The target is a FabZ family 3-hydroxyacyl-ACP dehydratase from Actinomycetes.

Target sequence: MSELLEAPLVLREHTGDRVVASFAIGAEEPVFAGHYPDFPILPGVLLFDCVHRVVRETAPGPVELSAVDSCRFTGAVYPGDTVTVTLQWKGEQVSATVHSGQQQAAKMKLSYRGVS

Starting binder sequence: DEESELSKLIWAIVDSFLDLVDEAERDNADLDDLKKRLKDLKEKFKEMIKDKGYSSDSYLYFEVEPDEDGGLDVKLIIRLERKDR

Modelled complex:
């Protein structure tokens, strides 16, 4: 069972195919106790989940992940950081960049399909 | 509401891969050893998706490289295809 972020999704922009949202990562998030003692960093899967939550919140109907077309992690996220997800829909694919403060932490292209 | 087997399988693969990479970074693991562990994990998932009816056209790409800051540059691609008829 994966640990969940308690940080709320704050929608900053939703204009056409473009979405910007943020997550303020509190130092008190339970995940940091186990990941890792003396070296707290946000697990990569939770950063992936941040993008997925934005997709699920802003898609016109229920969707599910159908492919990871590309996903690249280039930076760590620490307690106290604000994670900003900027995504753009193109058909059934989203292109997303994830920033922690001023640094890019990840870049993703994910395919979605409707849940029947 | 309920995610399909496809979506759940993709999530399981993502979760397993990223946990392994995170643990390797925590432990400052040797890159060659990490690549071997990732290859073994990929082979395990190849068998699982085959058993679930996905074709050999399915694509799992796991790549790690050193980055400029002494960490790891991590890439992941997952596309699962049903068997051809």
């Amino acid at each position: 069972m994966s640990e969940l972020l308690e940080a709320p999704l704050v929608l900053r922009e939703h204009t056409g195919d473009r979405v910007v949202a943020s997550f303020a990562i509190g130092a008190e998030e339970p995940v940091f106790a186990g990941h890792y003692p003396d070296f707290p960093i946000l697990p990569g899967v939770l950063l992936f989940d941040c993008v997925h939550r934005v997709v699920r919140e802003t898609a016109p109907g229920p969707v599910e992940l159908s492919a990871v077309d590309s996903c690249r992690f280039t930076g760590a996220v620490y307690p106290g950081d604000t994670v900003t997800v900027t995504l753009q829909w193109k058909g059934e694919q989203v292109s997303a960049t994830v920033h922690s403060g001023q640094q890019q932490a990840a870049k993703m292209k994910l395919s979605y399909r409707g849940v029947s | 509401d309920e995610e399909s087997e496809l979506s759940k399988l993709i999530w399981a693969i993502v979760d397993s891969f990223l946990d392994l990479v995170d643990e390797a970074e925590r432990d400052n693991a040797d890159l060659d050893d990490l690549k071997k562990r990732l290859k073994d994990l990929k082979e395990k998932f190849k068998e699982m998706i085959k058993d679930k009816g996905y074709s050999s056209d399915s694509y799992l790409y796991f790549e790690v490289e050193p980055d400029e800051d002494g960490g790891l540059d991590v890439k992941l691609i997952i596309r699962l295809e049903r068997k051809d008829r």

All structures and binding outcomes described here were computed by a predictive model, and none was measured experimentally.

The first mutant, p.Ser4Tyr, was predicted to bind much more weakly than the starting design. Ser4, near the start of the binder's first helix, had hydrogen-bonded to the target's Glu64 and Arg113. A bulky ring may have fitted poorly between these charged groups, but the mutant could not be placed reliably on the target, so this remained an inference.

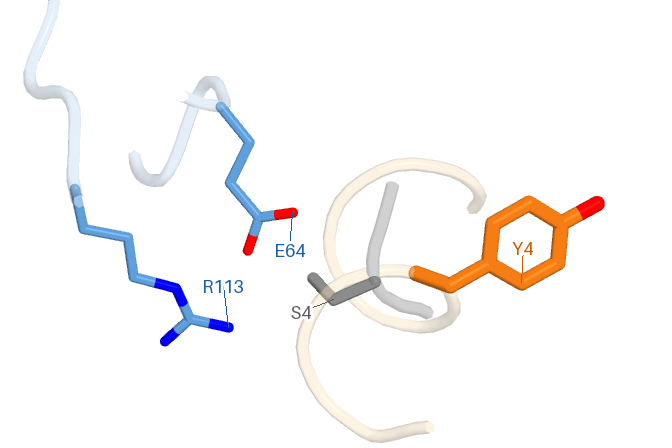
The p.Ser4Tyr mutant laid onto the earlier pose beside target Glu64 and Arg113, with the old side chain gray, the new one orange and target residues blue. Each close-up shows one of several predicted models, with close polar atoms joined by dashes; the text counts only contacts that most of the models share.

Predicted affinity fell steeply with p.Asp22Trp and p.Glu23Phe together. Further along that helix, Asp22 had hydrogen-bonded to the target's His35 and the backbone of Gly44, and both replaced residues had bonded through their own backbones to target Tyr36. Two large aromatics may have overfilled this loop region, although no dependable complex emerged and neither could be blamed individually.

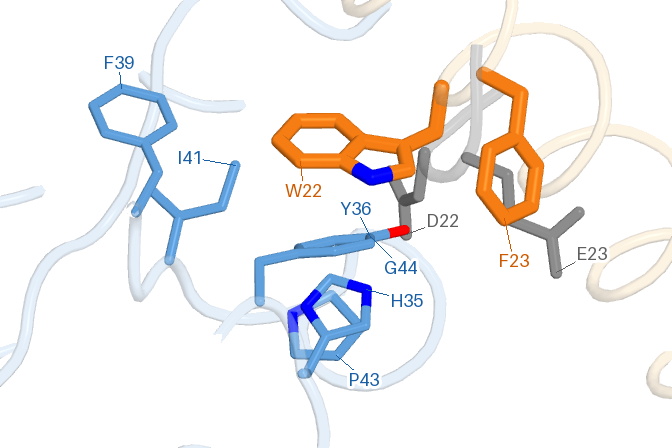
The p.Asp22Trp and p.Glu23Phe replacements with target His35, Tyr36 and Gly44.

Combining p.Glu3Asp with p.Leu76Pro was predicted to be severely damaging. The binder's Glu3 had only grazed the target, whereas Leu76, in its second strand, had paired backbone to backbone with target Cys71. Proline has no amide hydrogen and distorts strands, making it the likelier cause, though it was not tested alone and the binding mode was unresolved.

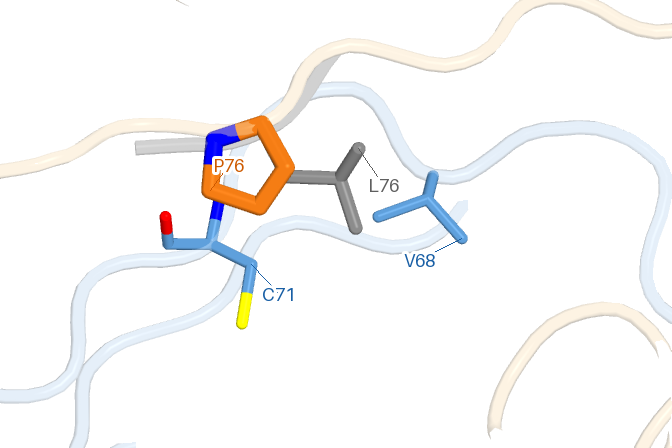
The p.Leu76Pro replacement with target Val68 and Cys71.

With p.Ser4Arg and p.Asp22His, the binder was predicted to bind much more tightly. Arg4 traded the serine's hydrogen bonds for packing and a salt bridge with target Glu64, a natural partner for a long, positive side chain. His22 gave up the aspartate's contacts and laid its ring against target Phe39 and Pro43. The binder's Glu3 also settled against target Glu64 and Val115. Either replacement could have driven the gain, and both were kept in the new incumbent.

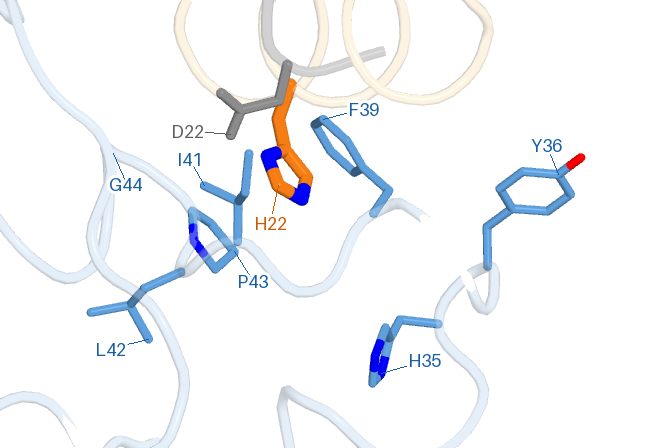
The p.Asp22His replacement with target His35, Phe39, Pro43 and neighboring residues.

On that background, p.Val74Ser was expected to hurt badly. Val74, in the binder's second strand, had both packed against target Phe73 and paired with its backbone. Serine offers less nonpolar surface and favors strands less than valine, which may have mattered in this setting, but the model found no trustworthy arrangement to inspect.

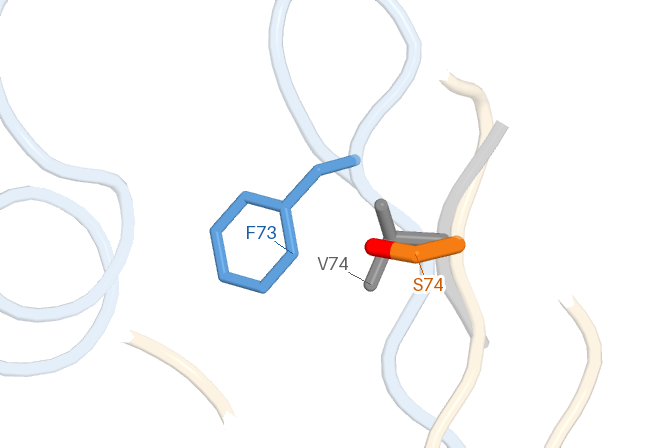
The p.Val74Ser mutant laid onto the earlier pose beside target Phe73.

The replacement p.Arg79Lys was predicted to be tolerated, with no clear gain, and was not kept. Arg79, further along the strand, had formed a salt bridge with target Asp69, while the lysine simply rested against that residue. This particular bridge apparently contributed little, at least while the positive charge remained.

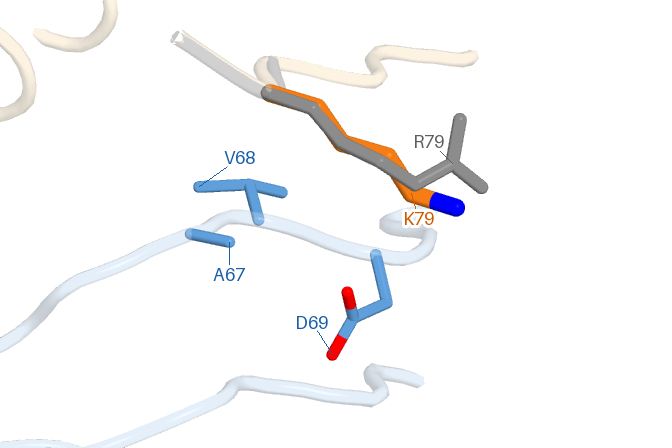
The p.Arg79Lys replacement with target Ala67, Val68 and Asp69.

The mutant carrying p.Leu6Tyr and p.Ile78Val was predicted to bind far more weakly. In the binder's helix, Leu6 had leaned on target Ser66, and in its strand, Ile78 had packed and backbone-paired with target Val68. Added bulk at one site or lost packing at the other could have been responsible, and the uncertain complex did not distinguish them.

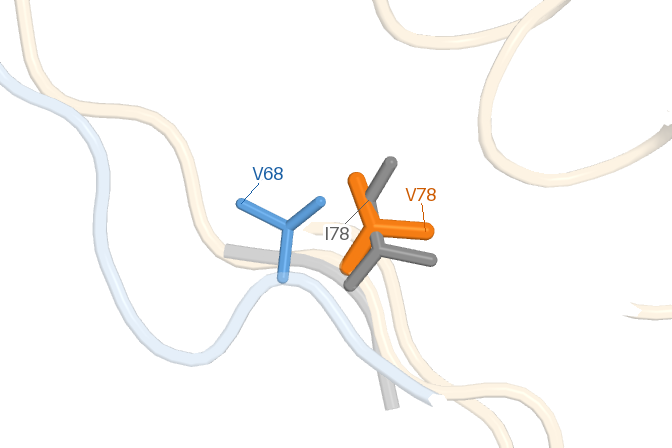
The p.Ile78Val replacement with target Val68.

Predicted affinity rose with p.Leu76Phe. The binder's Leu76 had contributed a backbone pairing with target Cys71. Phenylalanine preserved it and also packed against target Phe48, Val68, Cys71 and Phe73, apparently filling a hydrophobic pocket that leucine had left underused. This mutant became the incumbent.

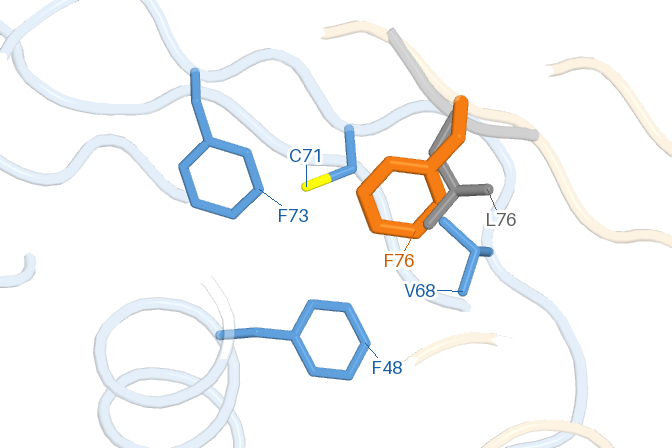
The p.Leu76Phe replacement with target Phe48, Val68, Cys71 and Phe73.

Together, p.Glu25Lys and p.Val74Ser were predicted to be strongly damaging. The incumbent's Glu25, in the first helix, had packed against target Phe39, but the lysine found no lasting partner. Ser74 lost both the packing and the backbone pairing with target Phe73. The binder's Ser7 and His22 also let go of target Glu64 and Pro43, respectively, suggesting a shift across the interface that new contacts elsewhere did not offset.

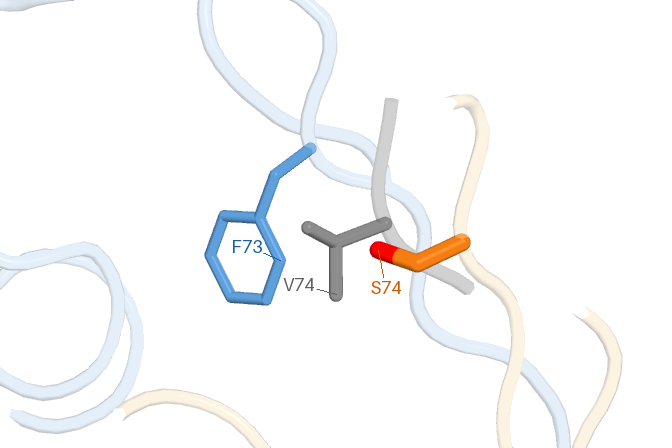
The p.Val74Ser replacement with target Phe73.

Alone, p.Glu25Lys was also predicted to weaken binding, though less severely. The lysine only brushed target Phe39, where the glutamate had packed, and this loosening probably accounted for the cost. The comparison implied that Ser74 had added to the damage in the preceding pair.

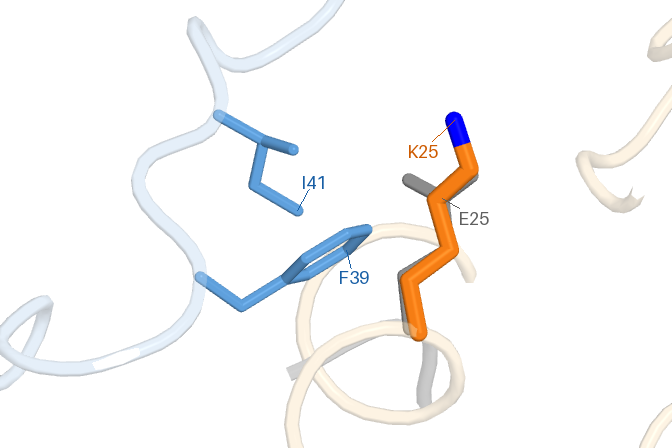
The p.Glu25Lys replacement with target Phe39 and Ile41.

Predicted affinity fell with p.Leu6Gln and p.Phe76Met. Gln6 exchanged the leucine's packing for hydrogen bonds to the target's Ser66 backbone and Arg113. Met76 kept the strand pairing and touched target Phe48 and Cys71, but no longer reached Val68 or Phe73. A less completely filled pocket plausibly outweighed the new hydrogen bonds, although the two effects were not separated.

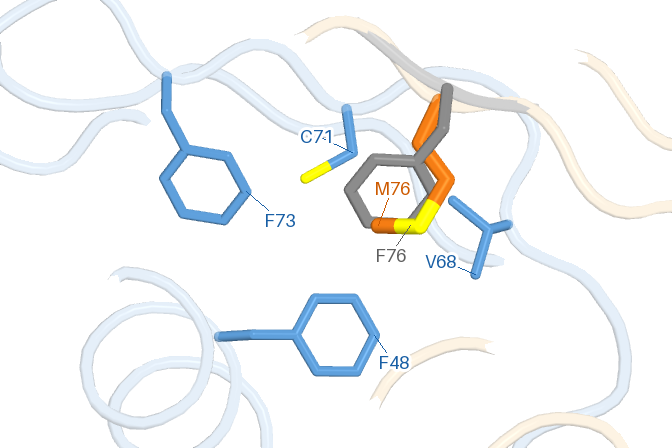
The p.Phe76Met replacement with target Phe48, Val68, Cys71 and Phe73.

The combination of p.Leu6Arg and p.Val74Ser was predicted to bind more tightly and became the incumbent. The local contacts hardly explained this: Arg6 packed on target Ser66, as leucine had, but brought its charge near the similarly charged target Arg113, while Ser74 retained only the backbone pairing with target Phe73. The gains lay elsewhere, as the binder's His22 hydrogen-bonded to the backbone of target His35 and packed on Tyr36, and the binder's Arg26 formed a salt bridge with target Asp38. Given its earlier showings, Ser74 seemed acceptable only in certain company, perhaps when the backbone pairing survived. Arg6 was never tested alone.

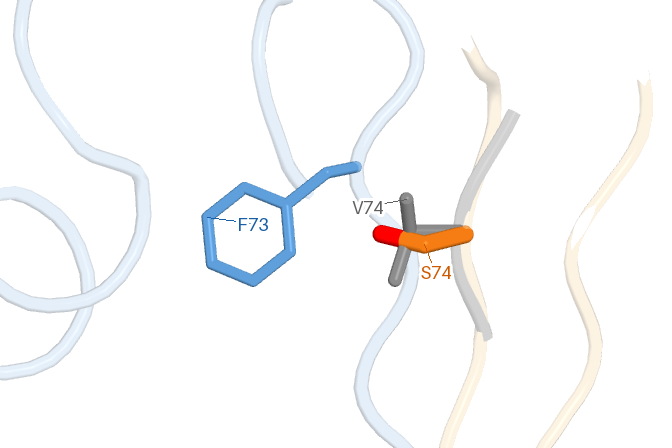
The p.Val74Ser replacement with target Phe73.

The replacement p.Ile10Tyr was expected to hurt severely. Ile10 had packed from the binder's helix onto target Leu65 and Ser66. A long, rigid ring probably could not fit where the compact isoleucine had sat, though the model gave no credible binding mode to confirm a clash.

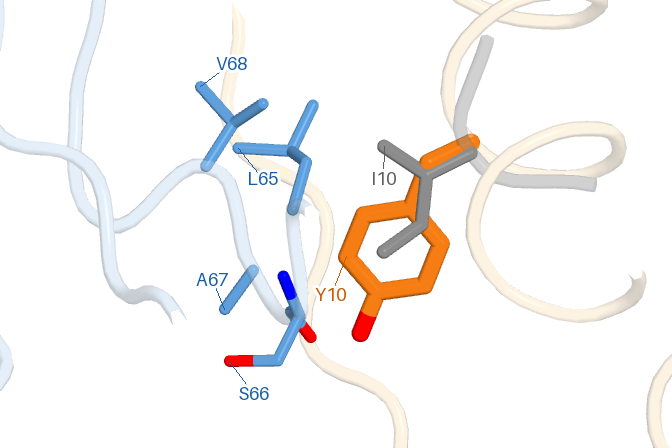
The p.Ile10Tyr mutant laid onto the earlier pose beside target Leu65, Ser66, Ala67 and Val68.

One helical turn further on, p.Val14Tyr caused a large fall in predicted affinity. Val14 had touched only target Phe48, and the tyrosine extended to Val45, Cys71 and Phe73 as well. Much of that surface already served the binder's Phe76, so the ring may have crowded the pocket. Consistent with a displaced helix, the binder's Glu3, His22 and Glu25 lost contacts with target Val115, His35 and Phe39, respectively.

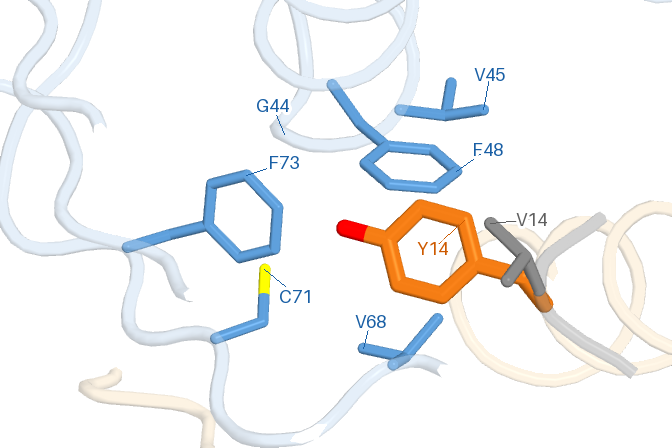
The p.Val14Tyr replacement with target Val45, Phe48, Cys71, Phe73 and neighboring residues.

The pair p.Val14Phe and p.Glu63Asp was predicted to bind much more weakly too. Position 63, in the binder's first strand, had no persistent target contact before or after. Phe14 reached beyond target Phe48 to Cys71 and Phe73, while the binder's Ser7, Trp11 and His22 lost contacts with target Glu64, Leu65 and His35. The resemblance to Tyr14 suggested that ring size, more than the hydroxyl, was the problem.

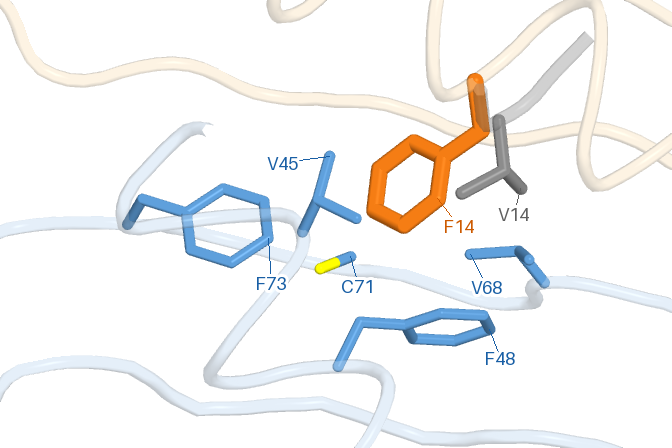
The p.Val14Phe replacement with target Val45, Phe48, Val68, Cys71 and Phe73.

Predicted affinity dropped sharply with p.Phe76His and p.Ile77Phe. His76 kept the strand pairing and packed on target Cys71 and Phe73, but lost Phe48 and Val68. Phe77 added target Val68 to the isoleucine's contact with Asp69, while the binder's Trp11 and His22 lost some of their hold. A smaller, polar ring probably suited the hydrophobic pocket poorly, although Phe77 may have shared the blame.

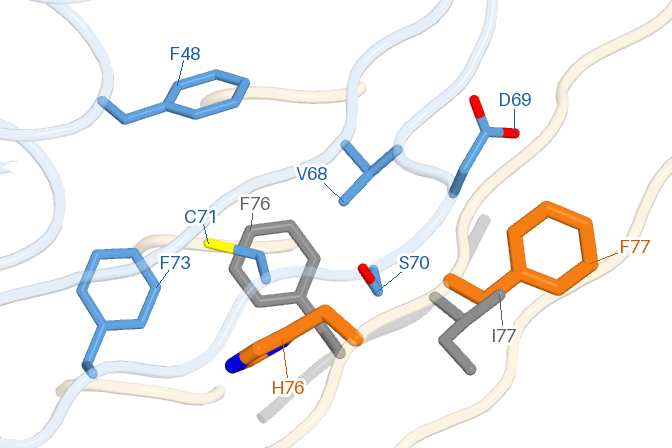
The p.Phe76His and p.Ile77Phe replacements with target Phe48, Val68, Asp69, Cys71 and Phe73.

The replacement p.Lys75Ser left predicted affinity essentially unchanged and was not carried forward. The binder's Lys75 had lain against target Arg72 despite their like charges. Serine kept the contact without the charge, so any repulsion had apparently been minor.

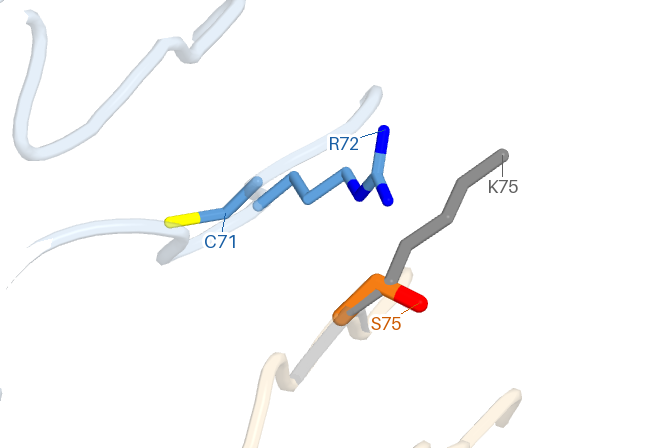
The p.Lys75Ser replacement with target Cys71 and Arg72.

The p.Phe76Trp mutant was predicted to bind far more weakly. Tryptophan touched the same pocket residues as phenylalanine and kept the pairing with target Cys71, but the binder's Arg6, His22 and Arg26 lost contacts with target Ser66, His35 and Asp38, respectively. The larger ring probably fitted only by pushing the binder out of position.

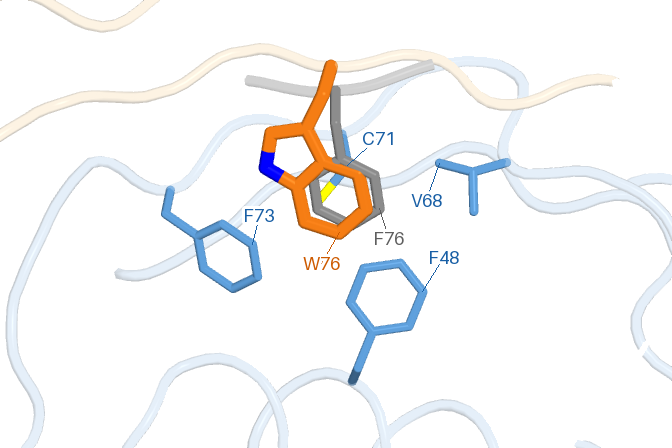
The p.Phe76Trp replacement with target Phe48, Val68, Cys71 and Phe73.

The replacement p.Arg26Pro was predicted to be damaging. The binder's Arg26 had packed on target Tyr36 and Phe39 and formed a salt bridge with Asp38, whereas proline retained only Tyr36. The nearby His22 also lost its hydrogen bond to target His35 and its packing on Phe39. Both the missing charge and proline's strain on a helix could have contributed.

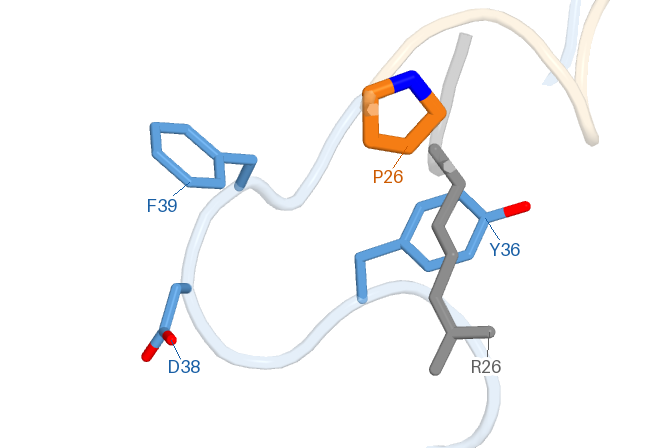
The p.Arg26Pro replacement with target Tyr36, Asp38 and Phe39.

The best design overall therefore carried p.Ser4Arg, p.Leu6Arg, p.Asp22His, p.Val74Ser and p.Leu76Phe. Its interface was modelled with confidence, and it was predicted to bind much more tightly than the starting design.

Final binder sequence: DEERERSKLIWAIVDSFLDLVHEAERDNADLDDLKKRLKDLKEKFKEMIKDKGYSSDSYLYFEVEPDEDGGLDSKFIIRLERKDR

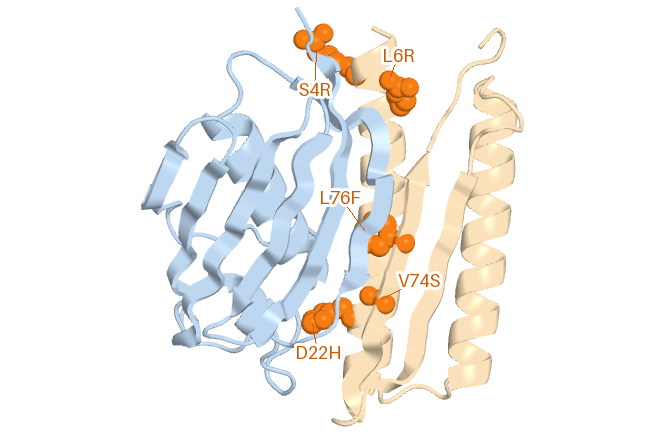
The whole final complex, with the target pale blue, the binder pale orange and side chains that differ from the start as orange spheres.

For this target, the predictions favored a binder strand whose residues 74, 76 and 78 paired with the backbones of target Phe73, Cys71 and Val68. Phenylalanine suited position 76 best, apparently reaching further than leucine, methionine or histidine without the bulk of tryptophan. Alongside it, the binder's helix did best with compact aliphatic residues at 10 and 14, while Trp11 and Leu18, never varied, packed around target Phe48 and Val45.

Toward the ends of that helix, the favored design placed Arg4 against target Glu64, and His22, Glu25 and Arg26 against the target loop from His35 to Pro43. Binder positions 75 and 79 accepted the replacements tried, whereas Arg6 and Ser74 were supported only as a pair. The predictions argued against proline in the contacting helix or strand, lysine at 25, tyrosine at 4 or 10, and aromatic rings at 14, where extra local contacts came with losses elsewhere along the interface.